# Reading an antibody interface on a fungal ABM domain

The surface our binder covers combines helix, strand and loop, with charged side chains scattered among hydrophobic ones. It belongs to an ABM domain-containing protein from Leotiomycetes, and the binder is an antibody Fv. Every structure and outcome here is computed, and none has experimental confirmation.

Target sequence: MTTVNLMATLRPRPSAASRLKEVLLTLSSDVKKHEPGCLSYQVWEYETEEKGTAFVLVENWASQEAFDNHHRQPYLQRADKIIADEGLLSEKEEDRFVSPVGGFIQR

Starting binder: VH: EVQLVESGGGLIQPGGSLRLSCVVSGFTVRDFTMSWIRQAPGKGLEWVSVITLSYKTYYADSVKGRFTISRDSSQNTLYLQMNSLRAEDTAVYYCARDDNGFDAWGQGTLVTVSS VL: DIQMTQSPSPLSASVGDRVTITCQASQDIDKKLNWYQQKPGKAPKLLIHDATSLQAGVPSRFSGSGSGTDFTFTISSLQPEDIATYYCQQSFMWEDTFGGGTKVEIK

Structure prediction before any mutation:
């Protein structure tokens, strides 16, 4: 089975950074609780003077089926709807499917 | 060869529904962000909806709540479900692949909403 | 919503003329602006992405410049086959994506 790995960058409006963080952390908690097909679900942040806060999601899924099933979950659909309806992003998110090419994780 | 072929357009009364299909070949529909763009007769281009790599969906305000974008990777097809159609929805509807710009388009399918 | 103001519309020029079309965004969109050509009865064709990058197979007489809010599209020497409507499109946010178009005609 081939893993599915996604790297997503989300840039909130400055006034929405705390709200978006809350939504993403709630989502990650639901994924951990309900989706054994998720191998890793990491939420990172960084800040630049010009653009403020950005969040980076690094998601590792055991299979295409696991990834597809994730997108049927009501809590994900709710999170996506909140992000869209409340206008939390200042620009479109950037999504990229990625493949491991090397490196290591220290135990 | 990359191809996108829209279908499902036609004449419909206000309040009616239609489902548009876009069958793609030469690439896998799930590997790209996919959009619907429309053009009313004699008018400019209007973005309608998008589905992203991570299944996120966005809609133009003019169609939000009435239109639903979806895809079926097993049939390599993008869909647009259009409900509660209005005269102002009359347009040629294009599906397009978004790969740092709309780099591939279908031929379009005409939707006419008229009494 | 990001509003895109495109000018002139329409535009008449002679074969061999330098043609300039401008596009102004209502907010800073970095270089997230694309240019399309549409001939009557045909789907649009992407010519330029990220303000300045020419798509493969697009003649070098087409060029783009700008960043932030002000963008310019240039045909260095108008050819008969360049009769078309040209659109700018912001790719910074999803909604309100296209300019109003510029119909280019031969005098």
């Amino acid at each position: 089975m081939t893993t599915v790995n996604l790297m997503a960058t989300l840039r909130p409006r400055p006034s929405a950074a705390s709200r978006l963080k809350e939504v993403l952390l709630t989502l990650s908690s639901d994924v951990k609780k309900h989706e054994p097909g998720c191998l890793s679900y990491q939420v990172w942040e960084y800040e630049t003077e010009e653009k403020g806060t950005a969040f980076v999601l690094v998601e590792n899924w055991a299979s295409q089926e696991a990834f597809d099933n994730h997108h049927r979950q009501p809590y994900l659909q709710r999170a996506d709807k909140i992000i869209a309806d409340e206008g939390l992003l200042s620009e479109k998110e950037e999504d990229r499917f990625v493949s491991p090419v090397g490196g290591f994780i220290q135990r | 060869e990359v191809q996108l072929v829209e279908s499902g357009g036609g004449l419909i009364q206000p309040g009616g529904s239609l489902r548009l299909s876009c069958v793609v070949s030469g690439f896998t529909v799930r590997d790209f962000t996919m959009s619907w763009i429309r053009q009313a007769p004699g008018k400019g281009l209007e973005w309608v909806s998008v589905i992203t790599l991570s299944y996120k969906t966005y809609y133009a305000d003019s169609v939000k709540g009435r239109f639903t974008i979806s895809r079926d990777s097993s049939q390599n097809t993008l869909y647009l479900q259009m409900n509660s159609l209005r005269a102002e929805d009359t347009a040629v509807y294009y599906c397009a692949r978004d790969d740092n710009g709309f780099d591939a388009w279908g031929q379009g399918t005409l939707v006419t909403v008229s009494s | 919503d990001i509003q895109m103001t495109q000018s002139p519309s329409p535009l008449s020029a002679s074969v061999g003329d330098r043609v300039t079309i401008t596009c102004q965004a209502s907010q800073d969109i970095d270089k997230k602006l694309n240019w399309y050509q549409q001939k009557p009865g045909k789907a649009p064709k992407l010519l330029i992405h990220d303000a300045t990058s020419l798509q493969a197979g697009v003649p070098s007489r087409f060029s783009g410049s700008g960043s932030g809010t002000d963008f310019t599209f240039t045909i260095s020497s108008l050819q008969p086959e360049d009769i078309a409507t040209y659109y700018c499109q912001q790719s910074f946010m999803w909604e309100d994506t296209f300019g109003g178009g510029t119909k280019v005609e031969i005098k």

Heavy-chain residues carry the prefix H:, light-chain residues L:, and target residues none. Numbering runs sequentially along each chain, not by an antibody scheme.

At the start, CDR-H2 reaches both the helical residues F67, D68 and H71 and the strand residues D95 and F97, while CDR-L3 lies along the loop from S90 to K92. Each variant is built on, and compared with, the current lead.

## CDR-H2 and the light-chain loops

Hypothetically, would H:Y58F/L:D30V make this binder worse or better at binding the target?

Prediction: worse. H:Y58 rests against A84 and L:D30 forms a salt bridge with K51, but neither replacement holds a steady contact. Valine cannot pair with a lysine, a plausible cost, though we cannot separate the two substitutions here.

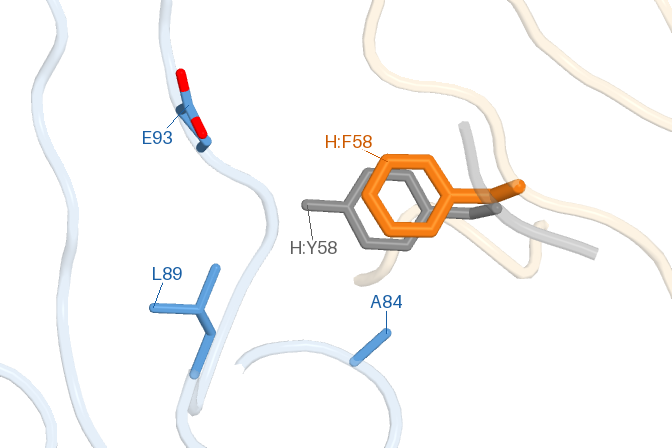
H:Y58F beside A84, L89 and E93, with the old side chain gray, the new one orange and target residues blue. These views use one predicted model apiece and draw its polar contacts as dashes; the discussion ignores those that don't recur across predictions.

Up, down or flat: how does H:Y55N/L:F92V affect binding?

Prediction: down. H:Y55 packs against F67, D68 and H71 and hydrogen-bonds to D68, whereas asparagine retains only H71. L:V92 preserves the packing on E91 and the backbone hydrogen bond with K92. Suspicion therefore falls on the missing tyrosine ring, although the L:D30 salt bridge also disappears.

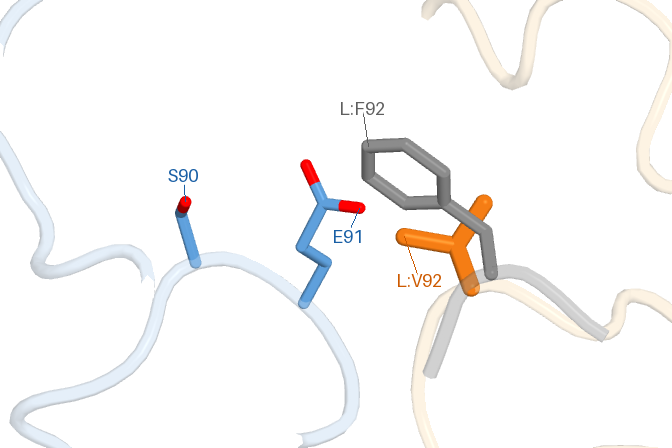
L:F92V with S90 and E91.

Does H:S54R leave the binder better or worse than the current lead?

Prediction: better. Serine hydrogen-bonds to D95 and, through the backbone, to H71. Arginine keeps that backbone bond, packs against L6, A8, H71 and D95, and forms salt bridges with E93 and D95. A long, positive side chain appears to suit this acidic patch, and we carry H:S54R forward.

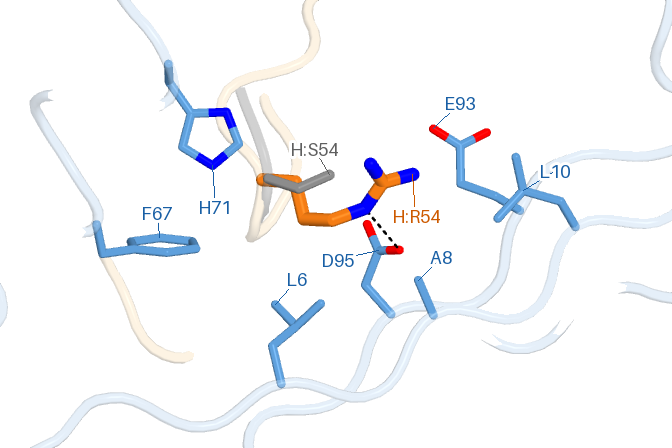
H:S54R among L6, A8, H71, E93 and D95.

## The helical face and its neighbours

Does H:R30N/H:Y55S leave binding intact?

Prediction: no, it impairs binding. H:R30 packs against and hydrogen-bonds to Q64, which asparagine only grazes. Serine at H:55 keeps H71 but gives up F67 and the hydrogen bond to D68. Both shorter side chains seem to loosen the hold on the helix, and new CDR-L3 contacts do not compensate.

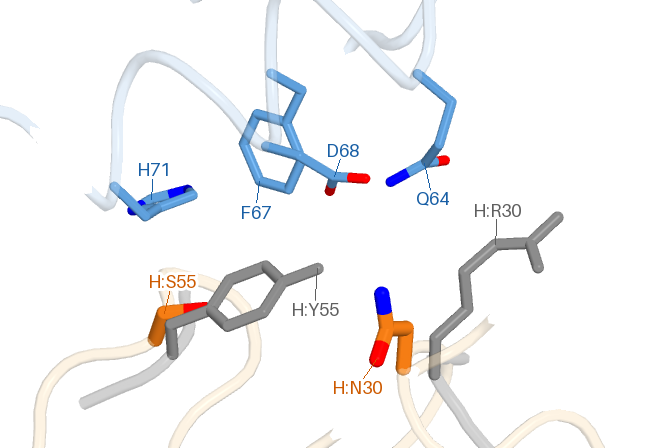
H:R30N/H:Y55S facing Q64, F67, D68 and H71.

Would H:R54S/H:Y55I make binding worse or better?

Prediction: worse. Serine still hydrogen-bonds to E93 and D95, but lacks arginine's charge and packing. Isoleucine covers F67 and H71 but cannot hydrogen-bond to D68. Undoing the earlier gain at H:54 may be explanation enough, so we learn little about isoleucine itself.

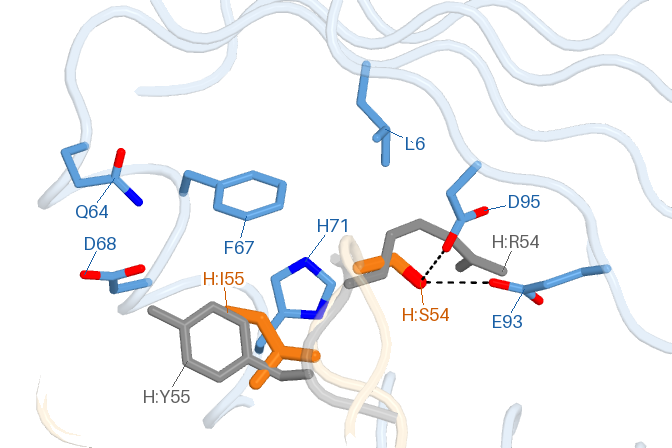
H:R54S/H:Y55I with F67, D68, H71, E93 and D95.

Up, down or flat for L:W94Y?

Prediction: flat. Tyrosine lies against K92 as tryptophan does and adds a hydrogen bond to the E93 backbone, while salt bridges come and go elsewhere. Either ring seems able to cover the lysine's hydrocarbon stem. The lead keeps tryptophan.

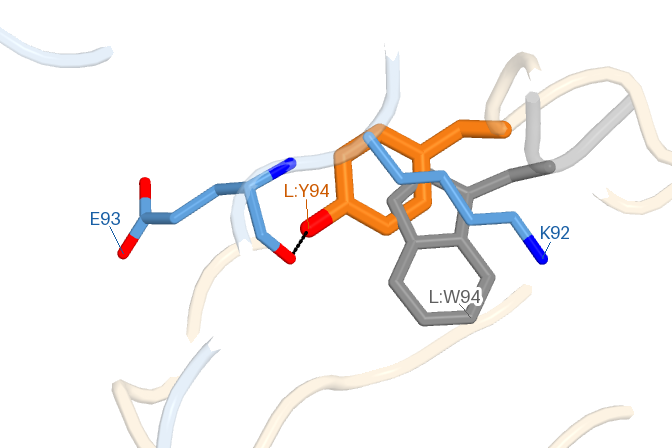
L:W94Y beside K92 and E93.

How does H:R30K/H:R54G compare with the current lead, better or worse?

Prediction: far worse. Lysine still touches Q64 but loses the hydrogen bond. Glycine retains only backbone hydrogen bonds to H71 and D95, surrendering the arginine's packing and salt bridges. Emptying the acidic patch is the likelier cause, though the pairing prevents proof.

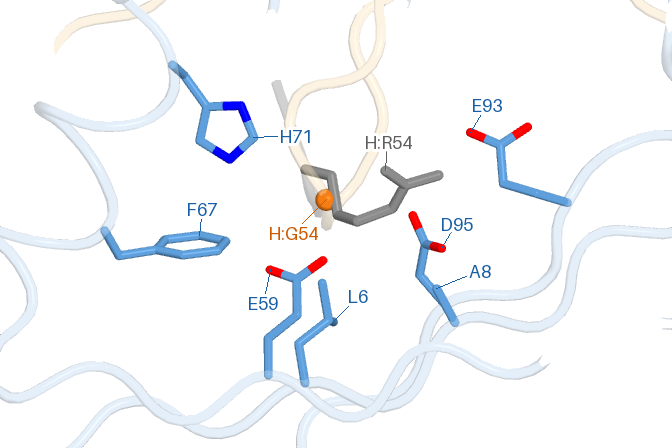
H:R54G amid L6, A8, E59, H71, E93 and D95.

Does binding survive H:Y55F/H:Y58R?

Prediction: yes, essentially untouched. Phenylalanine packs against D68 and H71, without the F67 contact or the hydrogen bond, and H:R30 gains a salt bridge to D68. Arginine at H:58 drops the tyrosine's hydrogen bond to E93 and finds no steady partner. The ring at H:55 may matter more than its hydroxyl. Neither substitution is kept.

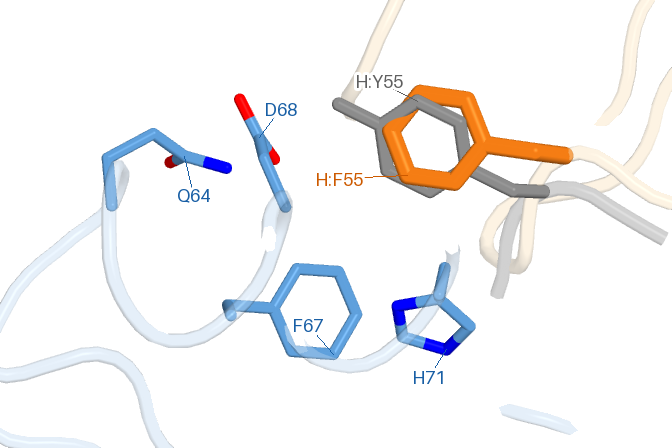
H:Y55F against Q64, F67, D68 and H71.

## The strands and the adjoining loop

Suppose we make H:R54K: would binding be worse or better?

Prediction: neither. Lysine keeps the packing on L6, H71 and D95, loses A8, and pairs with E59 and E93 where arginine pairs with E93 and D95. This suggests that reach and positive charge matter more than the exact partners. Arginine stays.

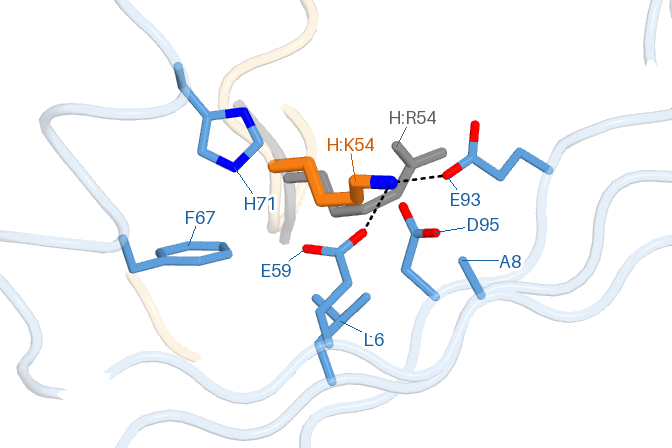
H:R54K among L6, E59, H71, E93 and D95.

Does H:T52W send binding up, down or nowhere?

Prediction: sharply down. Threonine only brushes D95, while tryptophan packs against E93. But H:R54 loses A8 and its backbone bond to H71, and H:K56 stops packing on E93. Despite new contacts elsewhere, the bulky ring probably crowds its neighbours out of place.

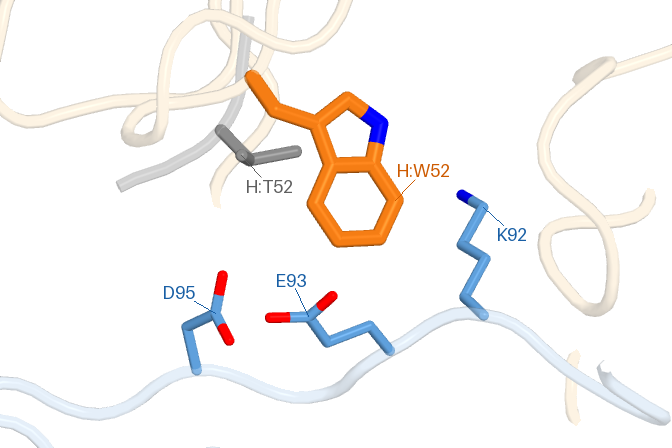
H:T52W near K92, E93 and D95.

Is H:K56Q/L:F92L better or worse than the current lead?

Prediction: better. Glutamine gives up the lysine's salt bridges to D80 and E93 and makes only glancing contact. Leucine preserves the phenylalanine's contacts with E91 and K92. Meanwhile H:R54 gains a salt bridge to D80, and H:D98 and L:D96 both pair with K92. This rearrangement may outweigh the losses, but neither substitution can claim the credit alone. Both go forward.

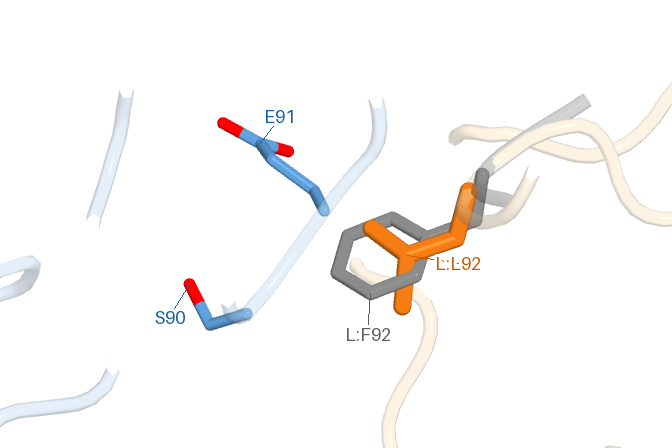
L:F92L beside S90 and E91.

## CDR-H3, CDR-H1 and CDR-L3

Does H:D103N leave binding intact?

Prediction: yes, much as it was. Neither aspartate nor asparagine makes steady contact with the target, so removing this charge has little to act on. The lead is unchanged.

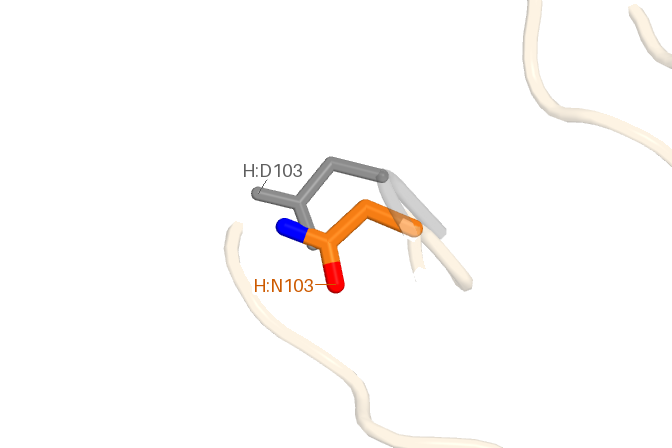
H:D103N, with no target residue close enough to draw.

Would H:N100G make the binder worse or better?

Prediction: neither. This CDR-H3 position has no lasting target contact before or after, and any flexibility that glycine adds makes no evident difference. We keep asparagine.

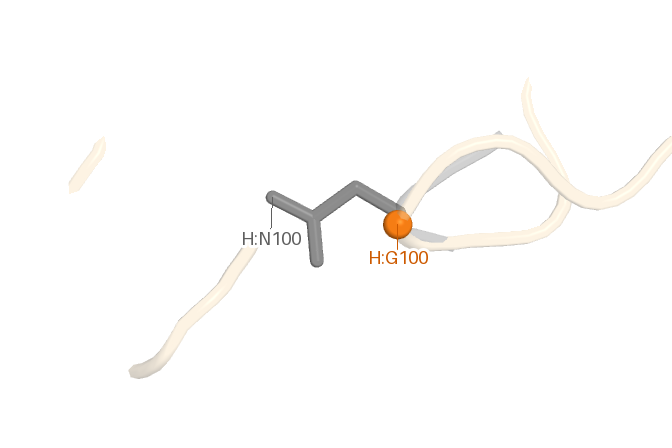
H:N100G, with no target residue near enough to show.

Up, down or flat: what does H:V29I/L:E95K do to binding?

Prediction: flat. Neither position engages the target in either form, which probably explains why even a charge reversal passes unnoticed. H:R54 slips off L6 without apparent cost, and the pair is set aside.

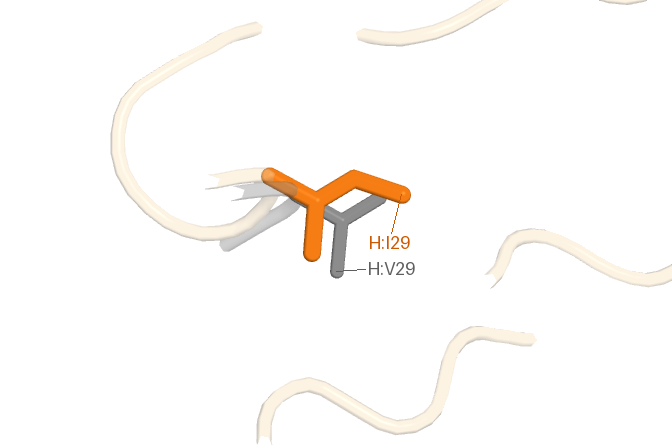
H:V29I, with no target residue within drawing range.

## Along CDR-H2

Does H:T52N/H:Y58F leave us better or worse off than the current lead?

Prediction: better. Neither position touches the target steadily, before or after, so direct contacts do not explain the gain. Nearby, H:R54 trades L6 and D80 for a salt bridge to E59, a hydrogen bond to H71 and packing on E93. The pair may help shape the loop that presents the arginine. H:Y58F also appears in an earlier unfavorable pair, so we cannot call it helpful by itself. Both substitutions join the lead.

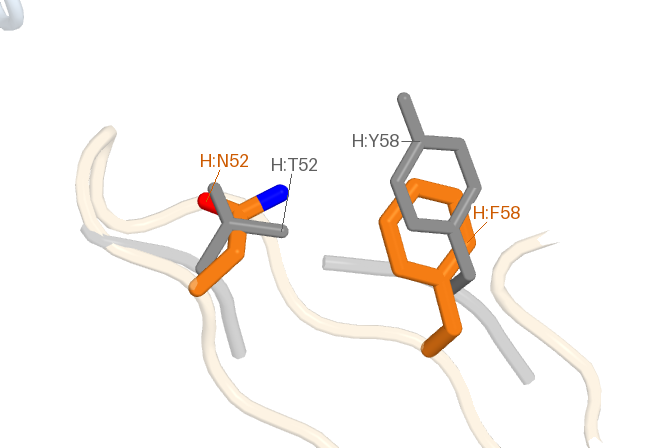
H:T52N/H:Y58F, with no target residue close enough to draw.

Does binding hold up under H:R54E/H:Y55K?

Prediction: no, it is severely impaired. Glutamate replaces the positive charge that pairs with E59, E93 and D95, and merely grazes H71. Lysine keeps none of the tyrosine's contacts with Q64, F67, D68 and H71, and the binder shifts its pose. Charge repulsion and the lost ring probably both contribute.

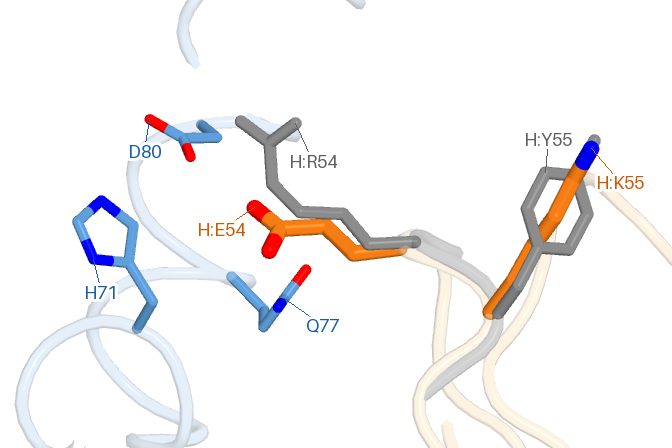
H:R54E/H:Y55K near H71, Q77 and D80, with the old binder laid onto the new pose.

## The whole interface

The best design overall carries H:T52N/H:S54R/H:K56Q/H:Y58F/L:F92L. Its predicted binding is far better than the starting design's, and its interface is modelled with confidence.

Final binder: VH: EVQLVESGGGLIQPGGSLRLSCVVSGFTVRDFTMSWIRQAPGKGLEWVSVINLRYQTFYADSVKGRFTISRDSSQNTLYLQMNSLRAEDTAVYYCARDDNGFDAWGQGTLVTVSS VL: DIQMTQSPSPLSASVGDRVTITCQASQDIDKKLNWYQQKPGKAPKLLIHDATSLQAGVPSRFSGSGSGTDFTFTISSLQPEDIATYYCQQSLMWEDTFGGGTKVEIK

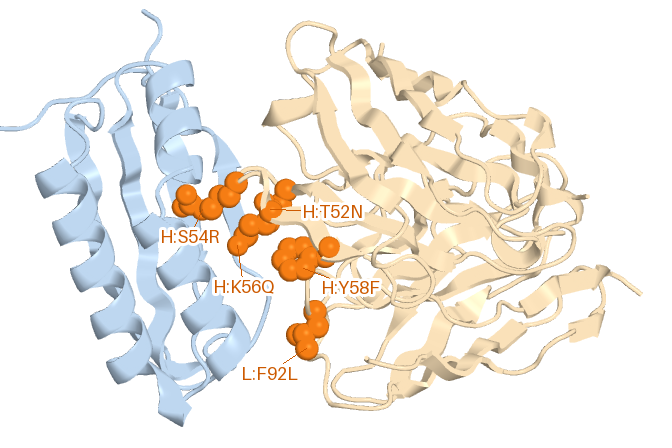
The final complex, with the target pale blue, the binder pale orange and side chains that differ from the start as orange spheres.

So what does this target want? The predictions favor, most clearly, a long positive side chain at H:54, arginine or lysine, reaching the acidic patch of E59, E93 and D95. Beside it they favor an aromatic ring at H:55 against the helix bearing D68 and H71, though that evidence comes entirely from paired substitutions. H:L53 adds hydrophobic packing on D95, R96 and F97, and H:56 needs no charge, since glutamine hydrogen-bonds to D80 in the final model.

Along the target's loop, the predictions favor leucine at L:92, as part of a pair, with its backbone bonded to K92, and accept tryptophan or tyrosine at L:94. Complementary charges complete the modelled interface: H:D98 and L:D96 with K92, H:D99 with R96, L:K32 with E91, and L:D30 with K51. These are largely untested individually.

The predictions argue against tryptophan's bulk at H:52, short or acidic residues at H:54, and giving up the ring at H:55. They show little to gain from the substitutions tried at H:29, H:100, H:103 and L:95.